Substitutions in a nanobody directed at steroid Delta-isomerase

This site on the steroid Delta-isomerase of Actinomycetes sets a greasy surface beside a polar one. Leucine, methionine and aromatic side chains from its helices and strands lie close to loops bearing both acidic and basic residues. A binder must cover the first kind of surface without leaving the polar groups of the second short of partners. All structures and outcomes described here come from a structural model, and are plausible predictions that no experiment has verified.

Target sequence: MAAQQIRETAERYVQLVATGPTSEILSLYAPDAVVEDPIGSDPRHGHEAIEQLYQALESMERKTELHAARIVGNHAAVSFTLVGEAGGHRMTLSAIDAMEFDEQGRITSMRAYWGPRRPDQRTDLSPATGPSAR

Starting nanobody: EVKLVESGGGLVQPGGSLRLSCAASGSTSRIYLMGWYRQTPGKQRDLVADISRGGDTYYGDSVKGRFTISRDNTKNTVYLQMNSLKPEDTAVYYCYGLGGMLRQYWGQGTQVTVSS

Predicted starting complex, target first:
Amino acid sequence: MAAQQIRETAERYVQLVATGPTSEILSLYAPDAVVEDPIGSDPRHGHEAIEQLYQALESMERKTELHAARIVGNHAAVSFTLVGEAGGHRMTLSAIDAMEFDEQGRITSMRAYWGPRRPDQRTDLSPATGPSAR
Amino acid sequence: EVKLVESGGGLVQPGGSLRLSCAASGSTSRIYLMGWYRQTPGKQRDLVADISRGGDTYYGDSVKGRFTISRDNTKNTVYLQMNSLKPEDTAVYYCYGLGGMLRQYWGQGTQVTVSS
Repeated sequence: MAAQQIRETAERYVQLVATGPTSEILSLYAPDAVVEDPIGSDPRHGHEAIEQLYQALESMERKTELHAARIVGNHAAVSFTLVGEAGGHRMTLSAIDAMEFDEQGRITSMRAYWGPRRPDQRTDLSPATGPSAR
Repeated sequence: EVKLVESGGGLVQPGGSLRLSCAASGSTSRIYLMGWYRQTPGKQRDLVADISRGGDTYYGDSVKGRFTISRDNTKNTVYLQMNSLKPEDTAVYYCYGLGGMLRQYWGQGTQVTVSS
């Protein structure tokens, strides 16, 4: 029923992970939403806990690439890659996010499945001077 | 918050063995991968090995077959068994953790020296 709205929300989510402030990411979530990132970690309940997840992005240059979104009913599976750079470090994450939505099109549940290691991940953490840089 | 503390470094002869440990404390549910990078003076850090909460492992090409990473989730501790050590393995070994949205955690480092 709401497949186009869900697809648009998933697309906007991936865009906001790249470029938006954390407050706009949170606006996509229902107030009582639950996040497991990755699947099997202690869940984050509600906006305050979910905000802490996304705050890590605010110190990085970031980009994302959406690979696929599959919508069935009020559920989506969203495949994307996130690349972040800070202080000369480059990090890459490939994930599938399983999402559930309420009738207003807000995310009520998100569970992240991390993909296999990418070939270039081992060189992305090369600061000019070791750990004192962080 | 998350704190990572390495131990087990030292001086060893070529062909010898060492076992590194890294204990995580604090908000450890936020760490999805743990492992080691190593760095020699004037060079960038190289990924040595890491392990996920589910036990999936990765090894750098230069250590594959000689090093074994393992994880004790009840102690939030990761171990690196280093066998058949060579002078080229001499480096500072840093414990490393990766959290959601690319959050990085680093230990203070432990020196490993392989020489006769």

Residues are numbered sequentially along each chain, without an antibody numbering scheme. In the starting model, the nanobody's CDR1 lies against target P38, D42 and W114, while CDR3 places M101 and L102 among the target's hydrophobic side chains. Each variant is compared with the parent, meaning the best design up to that point.

1. R103Y, in CDR3, is predicted to impair binding severely. The parent's R103 rests against A56 in a target helix, whereas the variant cannot be placed on the target with confidence. A rigid ring may fit here less easily than a flexible, charged chain, but there is no reliable structure in which to check this.

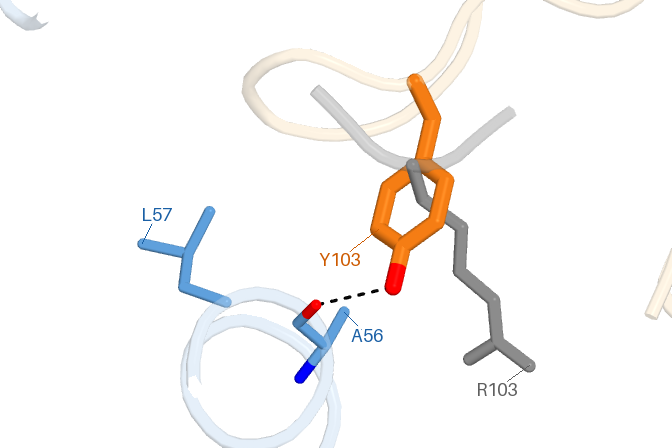
R103Y is shown with target A56 and L57, with the old side chain in gray, the new one in orange and target residues in blue. Here and below, any dashes link polar atoms that lie close in one sampled model; the text goes by what most predictions agree on, which may be fewer bonds.

2. With S29V in CDR1, predicted affinity falls. The serine forms a hydrogen bond with target D42, and the valine variant has no dependable binding mode. Valine lacks a hydroxyl, so the likely cost is the loss of a polar partner for this acidic loop residue.

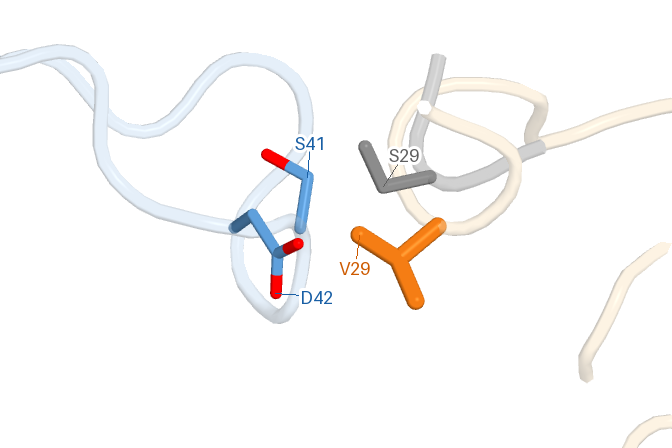
S29V is shown with target S41 and D42.

3. The CDR3 variant G100N is predicted to bind worse. The glycine only grazes target D37, L53, A56 and W114, and with asparagine the model finds no convincing arrangement of the complex. There may be too little room for a side chain, or the loop may need a backbone conformation that glycine adopts most easily.

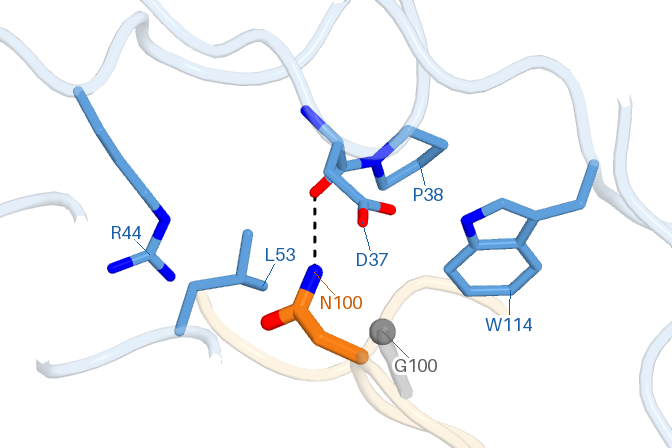
G100N is shown with target D37, P38, R44, L53 and W114.

4. Y96W, at the base of CDR3, is predicted to be advantageous. The tyrosine makes marginal contact with target M91 and L125, and the tryptophan, in a shifted pose, only brushes M91. These contacts do not explain the gain, although the larger ring might alter how the loop is supported. W96 is carried forward in the new parent.

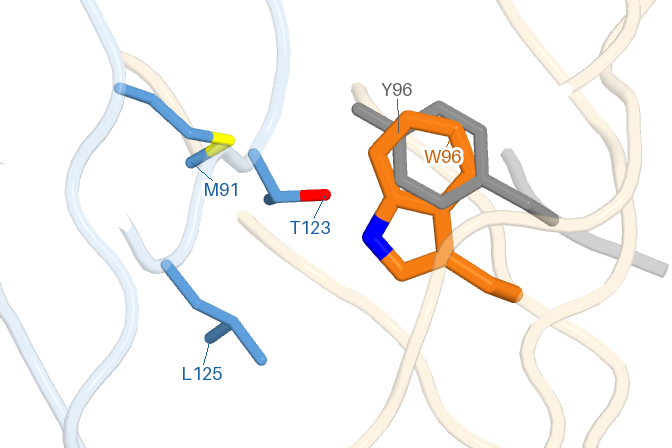
Y96W is shown with target M91, T123 and L125.

5. Y58Q, in CDR2, leaves predicted affinity about the same. The tyrosine lies against target R122, while the glutamine meets R118 as the pose shifts. Nanobody D50 exchanges its salt bridge with target R117 for one with R118, and nanobody Y32 gains a hydrogen bond to the R117 backbone. This arginine-rich stretch seems to offer comparable alternatives, and the parent keeps Y58.

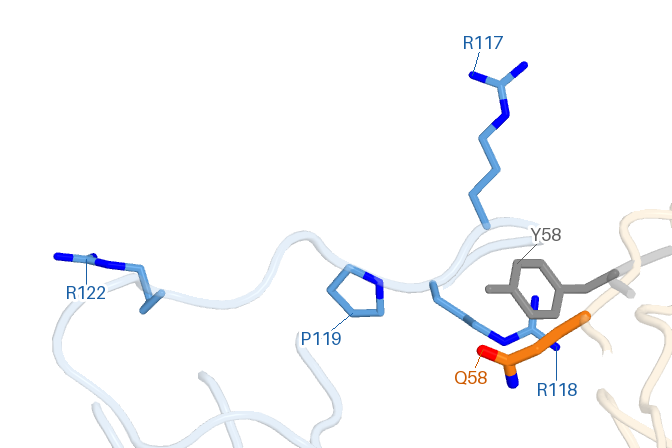
Y58Q is shown with target R117, R118, P119 and R122.

6. Predicted affinity rises with R30Y in CDR1. The arginine lies against target R44, bringing like charges together, whereas the neutral tyrosine spreads across target S41, D42 and R44. Relief of repulsion and broader coverage of the loop probably both contribute. The gain comes despite a shift in pose and the loss of the salt bridge between nanobody D50 and target R117. Y30 joins W96 in the parent.

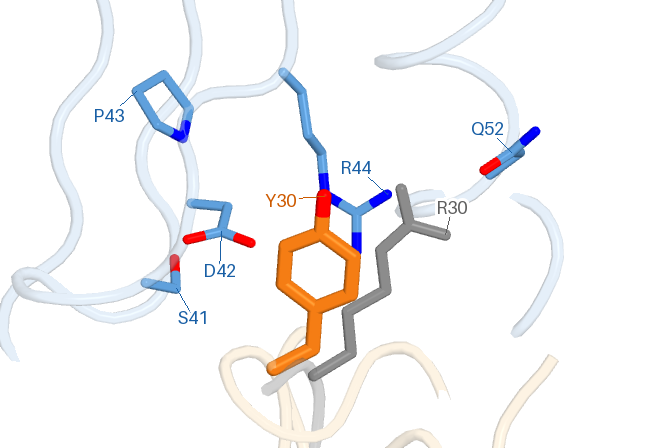
R30Y is shown with target S41, D42, P43, R44 and Q52.

7. S29Y is predicted to be highly damaging. The parent's serine sits against target D42 and hydrogen-bonds to both its side chain and its backbone, but the tyrosine holds no steady contact with the target. The pose moves, and nanobody Y32 leaves target W114 and P116, while nanobody Y58 gains contact with P119. A hydroxyl alone appears insufficient, presumably because it must sit close to the nanobody backbone to reach D42.

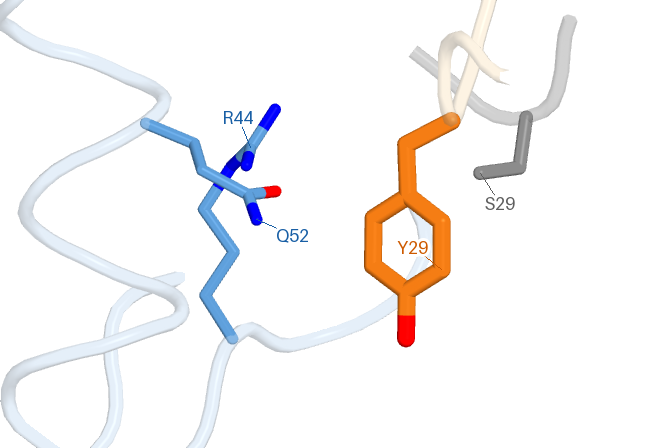
S29Y is shown with target R44 and Q52, with the old binder laid onto the new pose.

8. Y30F is predicted to be tolerated, with no clear gain or loss. Phenylalanine covers target S41, D42 and R44 just as tyrosine does. The hydroxyl therefore seems dispensable, suggesting that the earlier benefit came from an uncharged ring replacing arginine. The parent retains Y30.

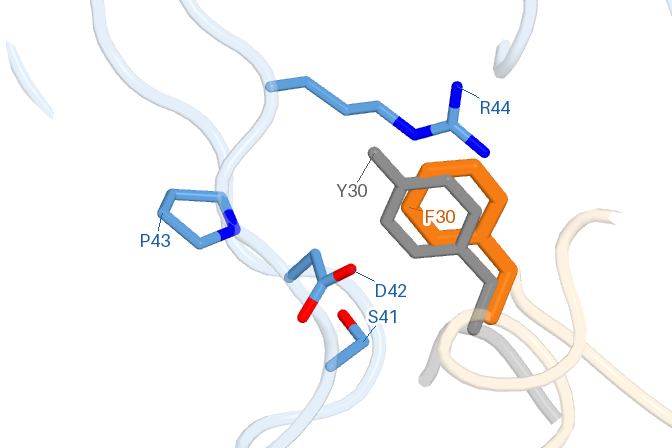
Y30F is shown with target S41, D42, P43 and R44.

9. With G99D in CDR3, predicted affinity falls sharply. The glycine is only just in reach of target W114; the aspartate presses against it, and the nanobody adopts a different pose. Closer contact is no benefit here, perhaps because a carboxylate is costly to bury beside the indole or because the side chain distorts the loop.

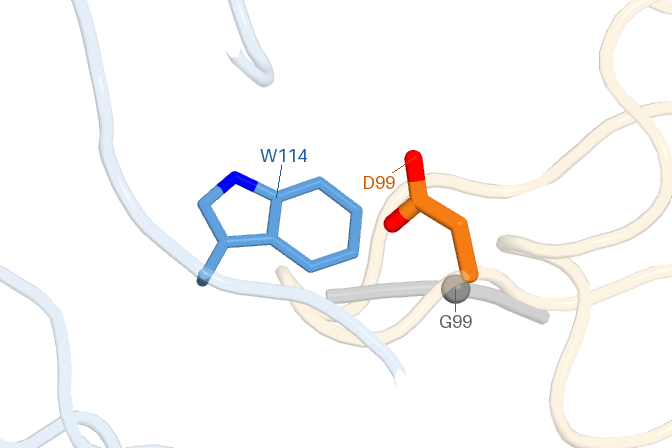
G99D is shown with target W114, with the old binder laid onto the new pose.

10. Y32F, in CDR1, makes little difference to predicted binding. The tyrosine lies against target P38, W114 and P116, and phenylalanine preserves these contacts while also reaching G115. The tyrosine hydroxyl apparently adds little on this largely nonpolar patch. The substitution is not adopted.

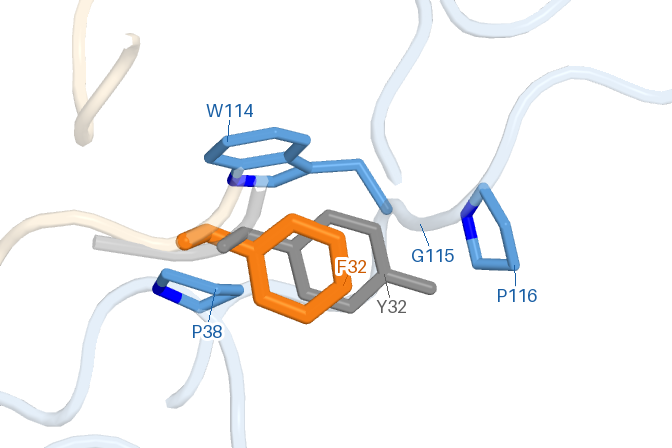
Y32F is shown with target P38, W114, G115 and P116.

11. S29H is predicted to impair binding. Histidine still touches target D42 in a shifted pose, but the serine's hydrogen bonds to that residue are gone. Valine, tyrosine and histidine all fare worse than serine, which points to a need for a small hydrogen-bonding group at this position.

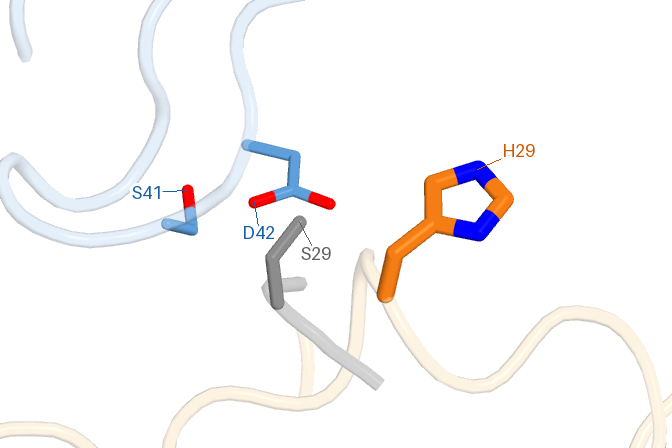
S29H is shown with target S41 and D42.

12. Predicted affinity is essentially unchanged by T57R in CDR2. Neither threonine nor arginine makes a lasting contact with the target, and a new contact between nanobody S29 and target S41 brings no evident benefit. The position seems to lie outside the interface, and T57 stays.

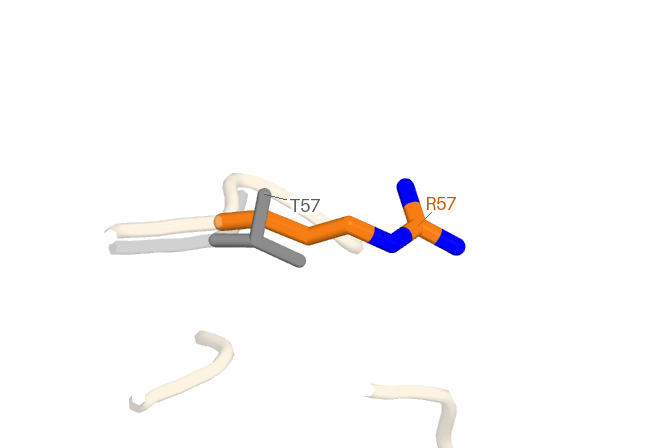
T57R is shown with no target residue close enough to be drawn.

13. Y32K is predicted to improve binding. Lysine keeps the tyrosine's contacts with target P38 and W114, gives up P116, and adds a hydrogen bond to the W114 backbone. Its methylene groups can plausibly stand in for the ring, while its amino group supplies a bond that neither aromatic residue makes. The pose also shifts: nanobody S29 meets target S41, Y30 hydrogen-bonds to the target D42 backbone, and framework Q44 reaches target H89. The gain may therefore be spread over several positions. K32 passes into the parent.

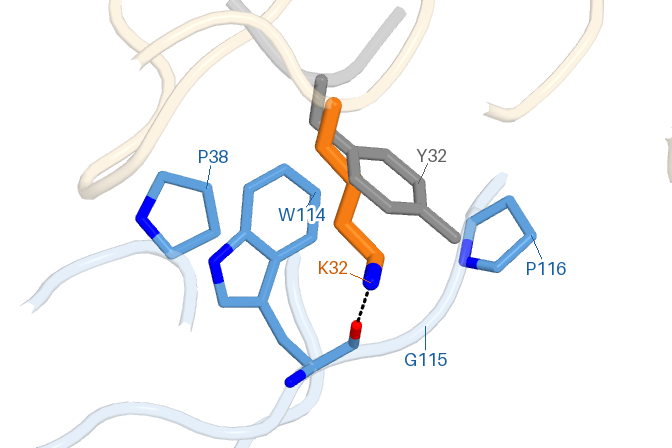
Y32K is shown with target P38, W114, G115 and P116.

14. The CDR3 variant L102F is predicted to bind worse. Leucine sits among target M60, L82, M91 and L93, and phenylalanine extends these contacts to V83, G84 and T92. Elsewhere, nanobody Y30 loses its hydrogen bond to the target D42 backbone, and nanobody Q44 parts from target H89. Additional nonpolar contact in this pocket apparently fails to offset those losses.

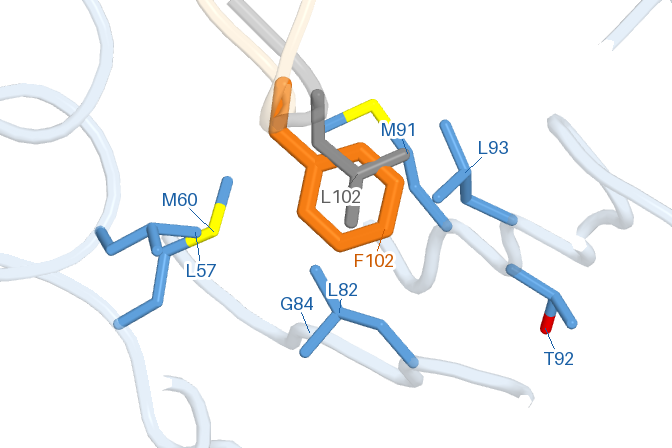
L102F is shown with target L57, M60, L82, G84, M91, T92 and L93.

15. With L102Y, predicted affinity rises. Tyrosine retains the leucine's contacts, adds target L57, V83 and G84, and forms hydrogen bonds to the target backbone at L82, G84 and M91. Since phenylalanine is predicted to be damaging, the hydroxyl is the likely advantage, satisfying backbone groups that a bare ring would only cover. As the pose shifts, framework Y37 meets target A86 and G87, and framework D46 hydrogen-bonds to target H89. Nanobody Y30 loses its bond to the target D42 backbone, and nanobody L98 and Q104 leave target M91. Y102 is carried forward.

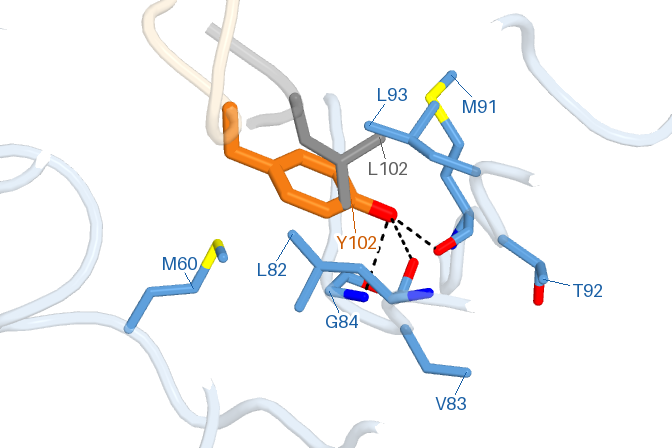
L102Y is shown with target M60, L82, V83, G84, M91, T92 and L93.

16. G100E is predicted to impair binding greatly. The parent's glycine lightly touches target D37, P38, L53 and W114, and the glutamate variant yields no trustworthy model of the complex. As with asparagine, crowding or the loss of glycine's backbone freedom may be responsible. A negative charge near target D37 could add a further penalty.

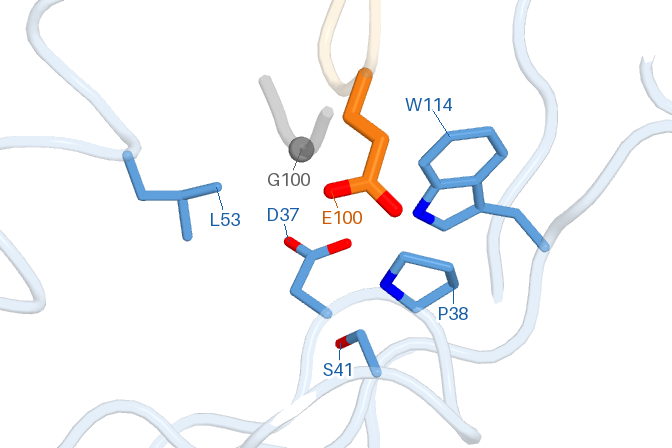
G100E is shown with target D37, P38, S41, L53 and W114.

The best design overall is R30Y+Y32K+Y96W+L102Y. It is predicted to bind far better than the starting nanobody, and its interface is modelled with confidence.

Final nanobody: EVKLVESGGGLVQPGGSLRLSCAASGSTSYIKLMGWYRQTPGKQRDLVADISRGGDTYYGDSVKGRFTISRDNTKNTVYLQMNSLKPEDTAVYYCWGLGGMYRQYWGQGTQVTVSS

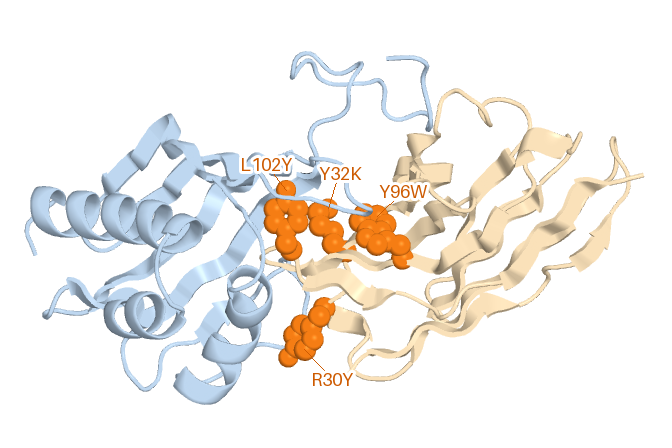
The whole final complex is shown with the target in pale blue, the binder in pale orange and the side chains that differ from the start as orange spheres.

For this target, the predictions favor nonpolar contact combined with well-placed hydrogen bonds, often to the target backbone. In CDR3, they favor tyrosine at 102, in the pocket formed by target M60, L82, M91 and L93. The neighboring M101 covers target L53, Y54 and L57, although no variant tests it. Tryptophan is preferred to tyrosine at 96 and lies against target A86 and M91 in the final model. In CDR1, the preferences are serine at 29 for target D42, an uncharged aromatic ring at 30 beside target R44, and lysine at 32 against target P38 and W114. The final model also has framework contacts with the target loop from A86 to H89, and a salt bridge between nanobody D50 and target R118, while nanobody positions 57 and 58 tolerate the substitutions tried.

The predictions argue against replacing nanobody S29 with a nonpolar or bulky residue, placing arginine at 30, putting phenylalanine at 102, or exchanging R103 for tyrosine. They also favor keeping glycine at 99 and 100, where every side chain tried, whether acidic or neutral, is predicted to be damaging.